# Reading the interface between a minibinder and a Dabb family protein

The starting design is a 94-residue minibinder, modelled with its third and fourth helices against a largely helical face of its target, a Dabb family protein from Actinomycetaceae.

Target sequence: MLRHVVMWKISADKLGSNAVREDVAERLSAELRALVGVVPGIIDLQAGPNCMNDEENWDFGLVVDFEDEEALRNYAVHPAHLEVVKQIRAVVSARVAVDFKF

Starting design: SGFELDESKSNEELERELLEHMSPEERRYFLEAIRYLRRRGYDDEALRELLIAAAYFLEAFRDYYEYEPESPGEAFRRLMRIKVAEIEAEAARR

The binder's Y56, F61 and L79 gather around the target's L82, within a hydrophobic patch that includes A76, V77 and P79. Binder E59 pairs with target K86, and binder R78 with target E70. The loop between the two helices reaches the target's R73, R89 and R95.

Every structure and every effect on binding described here comes from computation, not from measurement. Each candidate carries replacements in the binder and is compared with the baseline, the best design up to that point.

## The helices over the hydrophobic patch

What happens when helix 4 receives both L79I and K83Y?

Result: The pair is predicted to be severely damaging and is discarded. Binder L79 originally lies against target V77, P79 and L82, while binder K83 only grazes P79. The candidate cannot be placed reliably on the target, so its contacts are unknown, and this comparison cannot assign blame to either replacement.

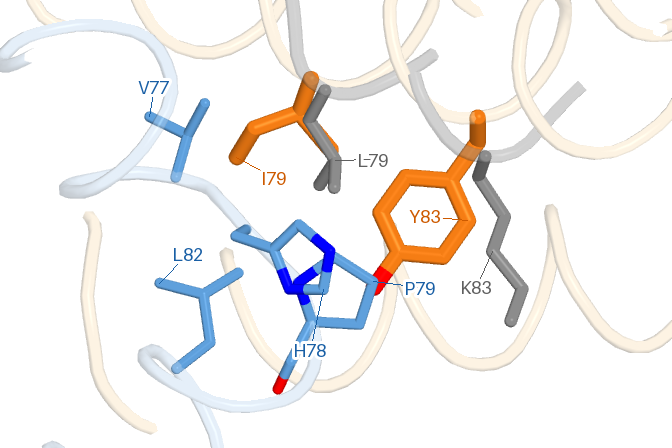
L79I and K83Y near target V77, H78, P79 and L82, with old side chains in gray, new ones in orange and target residues in blue. Only one of the repeated predictions is pictured each time, with dashes for its possible hydrogen bonds; the text counts only contacts that most of the models share.

How does F61Y, in helix 3, fare?

Result: It is predicted to be tolerated, with no real gain, so F61 stays. Phenylalanine contacts target A76, V77 and L82, whereas tyrosine, with its added hydroxyl, keeps only V77. The contacts do not explain why this costs so little.

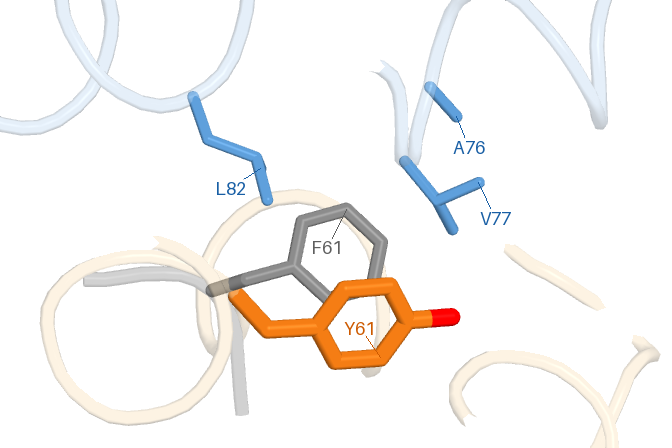
F61Y beside target A76, V77 and L82.

What does E86L do in helix 4?

Result: This replacement is expected to help, and it enters the baseline. The glutamate's hydrogen bond to target H78 gives way to leucine packing against target P79, and binder Y64 loses its hydrogen bond to target R95. Covering the nonpolar proline ring is plausibly worth more than a polar bond for which water can compete.

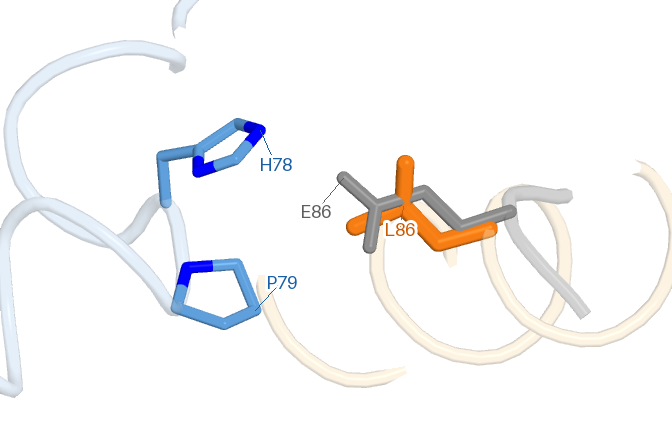
E86L beside target H78 and P79.

What follows from L79A, in the same helix?

Result: It is expected to hurt, and leucine is retained. Of the target's V77, P79 and L82, alanine reaches only V77, probably leaving the patch underfilled. Binder F57 and Y64 pick up contacts, but binder F61 loses target A76, and the salt bridge from binder E70 to target R73 breaks.

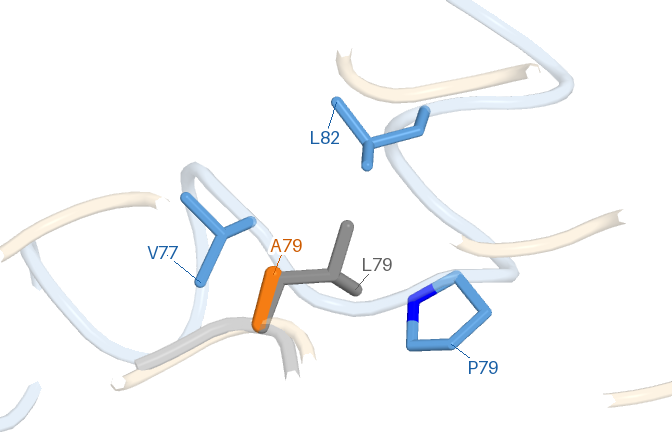
L79A beside target V77, P79 and L82.

And L79I on its own?

Result: The candidate is predicted to be severely damaging and is set aside. Isoleucine keeps target V77 and P79 but misses L82. Binder Y56 also loses target K86, and binder K83 loses target P79.

Both alanine and isoleucine fail to reach L82, which suggests that leucine's shape matters. Isoleucine branches closer to the backbone, and an awkward fit may be why it fares worse than alanine. It could also account for the earlier result with K83Y.

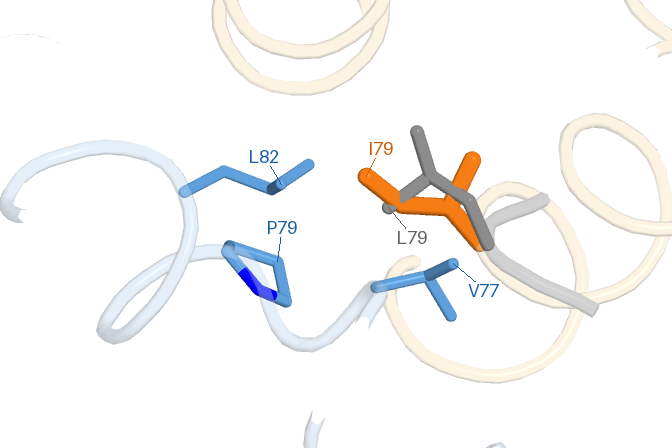
L79I beside target V77, P79 and L82.

## The loop and the polar rim

What comes of combining Y64D in the loop with R78Y in helix 4?

Result: Together they are expected to hurt badly, and neither is kept. In the baseline, binder Y64 rests on target R89. Binder R78 forms a salt bridge with target E70, hydrogen-bonds to N74 and lies along R73, N74 and V77, despite sharing R73's charge. No dependable arrangement emerges for the candidate. Losing that arginine network is a plausible cause, but Y64D may matter as much.

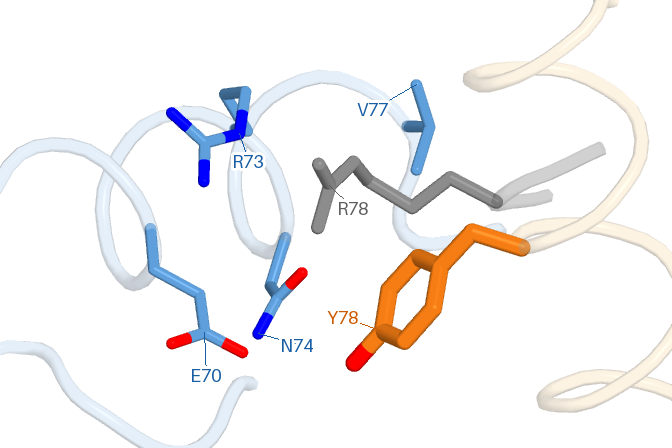
R78Y beside target E70, R73, N74 and V77.

How does the binder's loop respond to E70Q?

Result: The replacement is predicted to be damaging, so glutamate remains. Glutamine still lies against target R73, but trades the salt bridge for a hydrogen bond to that residue's backbone. A negative charge probably suits this arginine better. The loop's other contacts shift too: binder Y64 and E68 gain interactions with target R95, while binder Y65 loses V85 and R95.

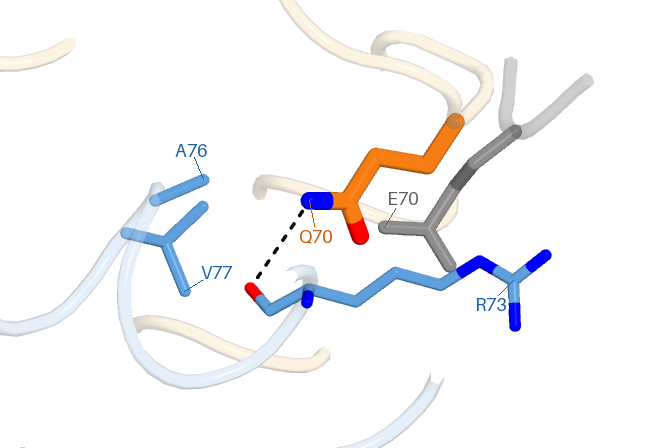
E70Q beside target R73, A76 and V77.

## The aromatic residues and their neighbors

What is the effect of F57W in helix 3?

Result: Little change is expected, and the baseline stands. Either ring only brushes target V77 and L82, so the extra bulk appears to go unused. Binder Y67 gains target L72, while binder E59, F61 and Y65 each give up a contact.

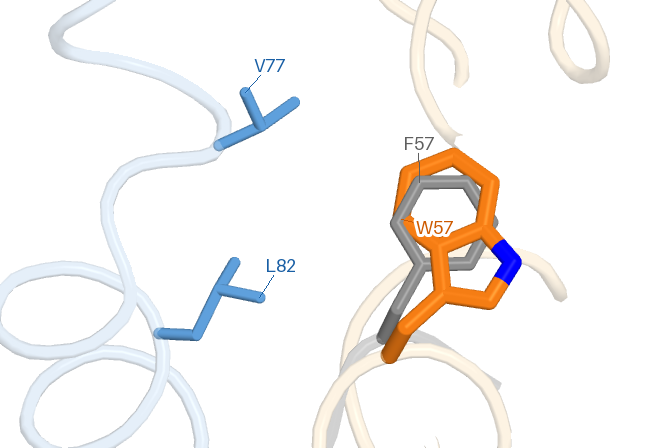
F57W beside target V77 and L82.

What about F61W in helix 3 together with K83L in helix 4?

Result: This combination is expected to hurt and is not adopted. Tryptophan preserves contact with target A76, V77 and L82 and adds a hydrogen bond to the A76 backbone. Leucine sits on target P79, as lysine did. Binder Y65 loses target V85, but the contacts offer no clear explanation, and neither replacement can be singled out.

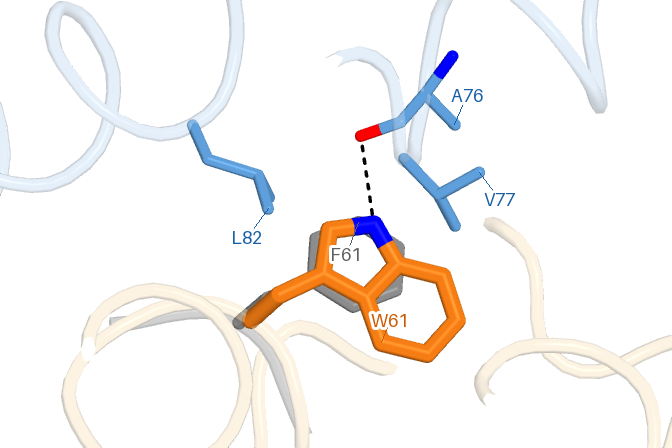
F61W beside target A76, V77 and L82.

How does Y65Q fare in the loop?

Result: It is predicted to be tolerated, without earning a place in the baseline. Tyrosine lies against target V85 and R95, whereas glutamine just skims R95. Neighboring binder Y64 gains contact with V85 and a hydrogen bond to R95, which may make up the difference.

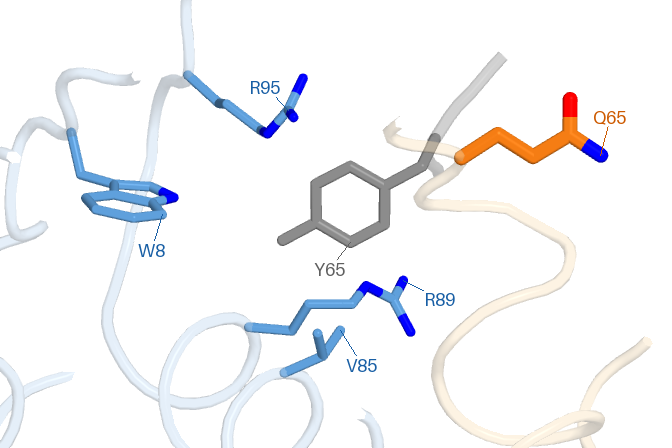
Y65Q near target W8, V85, R89 and R95.

What does K83M bring to helix 4?

Result: The predicted effect is neutral, and lysine stays. Both long side chains rest on target P79, suggesting that this contact does not need lysine's charge. Binder Y65 loses target V85 and R95, and binder L79 loses P79, with no evident net cost.

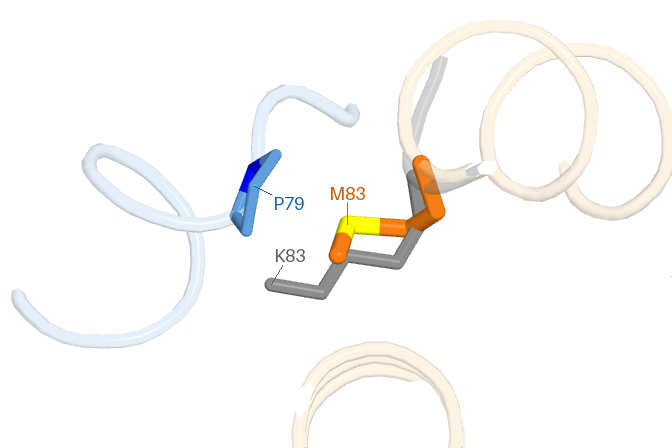
K83M beside target P79.

What happens with Y56L in helix 3?

Result: Leucine is predicted to be advantageous and joins E86L in the baseline. It keeps tyrosine's contacts with target L82 and E83 and drops the one with K86. The contacts alone do not explain the gain, though a compact hydrophobic side chain may settle more easily against L82.

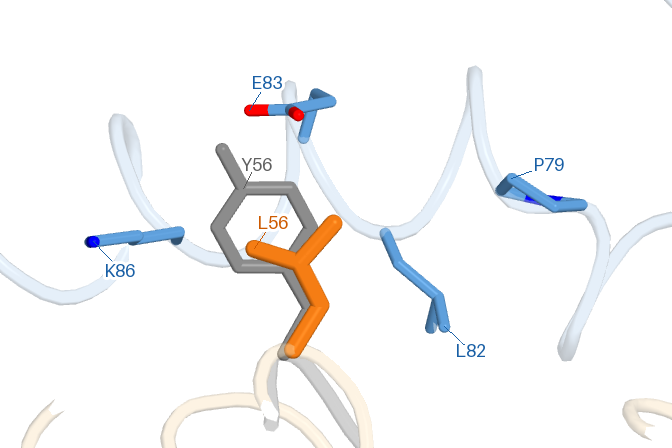
Y56L near target P79, L82, E83 and K86.

## The loop and the target's strands

What do Y65H and P69Y do together in the loop?

Result: The pair is expected to help, and both are carried forward. Binder Y65 only grazes target R95 in this baseline, and histidine makes no lasting contact. At position 69, proline has no steady partner, but tyrosine lies against target L72, R73, A76 and D99 and hydrogen-bonds to D99. Binder E66 also gains packing and a salt bridge with target R95, and binder Y67 reaches A76.

The new tyrosine looks like the main contributor, offering both a broad ring and a hydroxyl. Neither replacement is tested alone, however, so the credit stays with the pair.

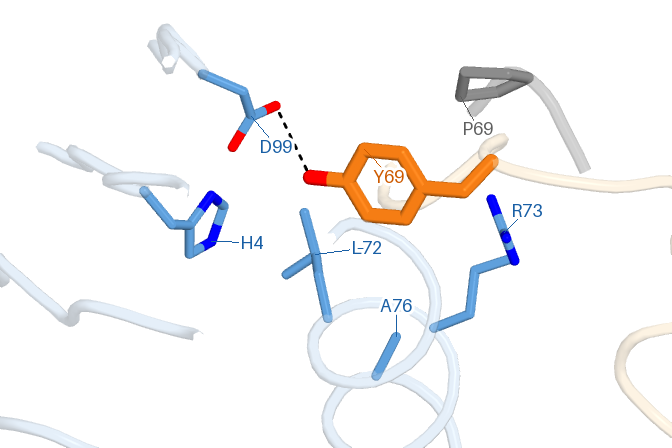
P69Y near target H4, L72, R73, A76 and D99.

## Along the two binding helices

How does helix 4 take R81M?

Result: The replacement is predicted to be tolerated but brings no benefit, so arginine remains. Binder R81 makes only glancing contact with target N74, and methionine has no consistent partner. Removing the charge here seems to matter little.

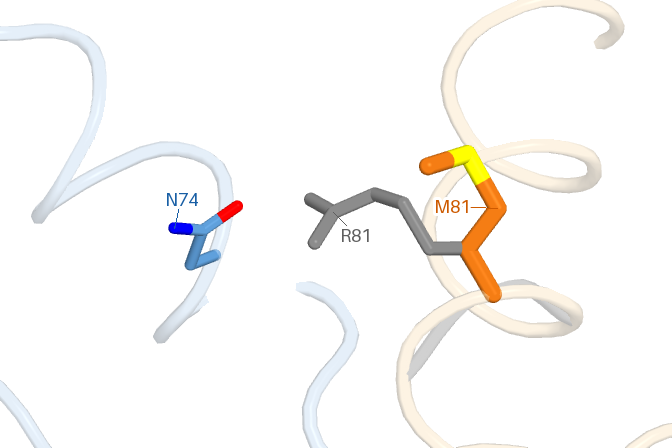
R81M near target N74.

And R81H at the same position?

Result: Essentially no change is expected, and the baseline holds. Histidine likewise gives up the faint contact with target N74. Three quite different side chains perform alike, suggesting that this position lies outside the working interface.

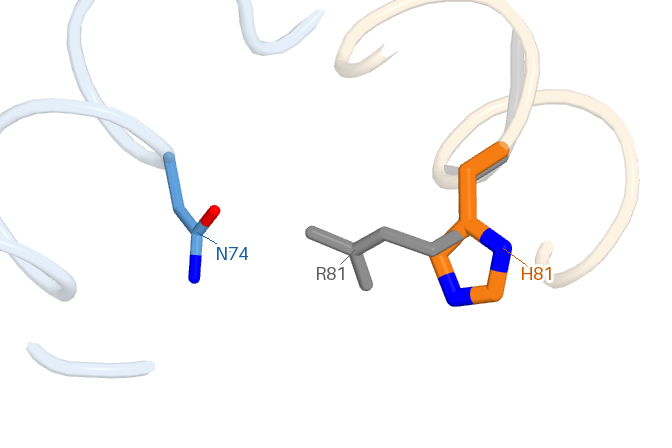
R81H near target N74.

What does L56K do in helix 3?

Result: Lysine is predicted to be severely damaging, and leucine is kept. A salt bridge to target E83 takes the place of packing against L82 and E83, while binder E59 and A60 both lose their packing on target K86. Tyrosine and leucine each cover L82, so the likely problem is exchanging that hydrophobic contact for a charge, perhaps worsened by repulsion from nearby K86.

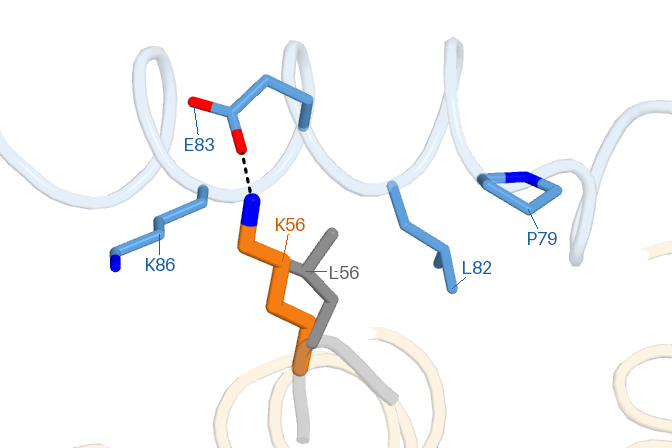
L56K near target P79, L82, E83 and K86.

## What this target wants from a binder

The best design combines Y56L, Y65H, P69Y and E86L. Its interface is modelled with confidence, and it is predicted to bind far better than the starting design.

Final design: SGFELDESKSNEELERELLEHMSPEERRYFLEAIRYLRRRGYDDEALRELLIAAALFLEAFRDYHEYEYESPGEAFRRLMRIKVALIEAEAARR

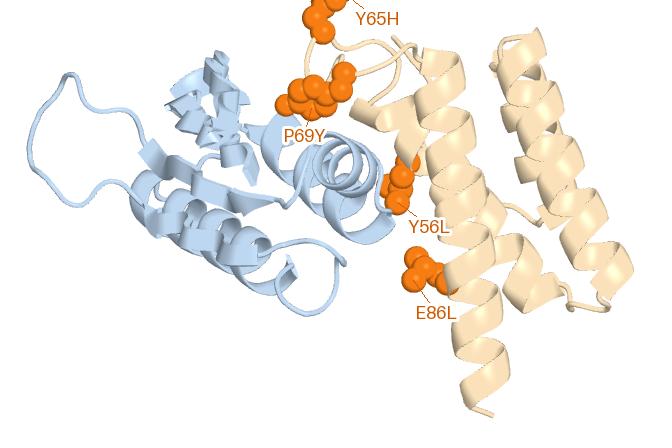
The final complex, with the target in pale blue, the binder in pale orange and side chains that differ from the start as orange spheres.

The predictions favor well-fitted hydrophobic side chains over the target's A76, V77, P79 and L82. In the binder, that means leucine at 56, 79 and 86, and phenylalanine or tyrosine at 61. Position 79 is especially particular, accepting neither alanine nor isoleucine without a predicted cost.

Around this patch, the predictions favor complementary polar groups, including glutamate at binder position 70 beside target R73, although the final model shows only packing there. They also favor Y69, introduced with H65, reaching target D99. Binder E59 pairs with target K86, E66 with target R89 and R95, and R78 with target E70, while binder Y67 hydrogen-bonds to target H81 and R95. These four residues are never varied alone, so their individual worth is uncertain.

Binder positions 57, 65, 81 and 83 each accept at least one alternative with little predicted effect. The changes to avoid are shrinking or reshaping L79, putting lysine at 56, neutralizing the binder's E70, and the pairs Y64D with R78Y and F61W with K83L. Above all, the predictions favor keeping target L82 covered, even when a new salt bridge is on offer.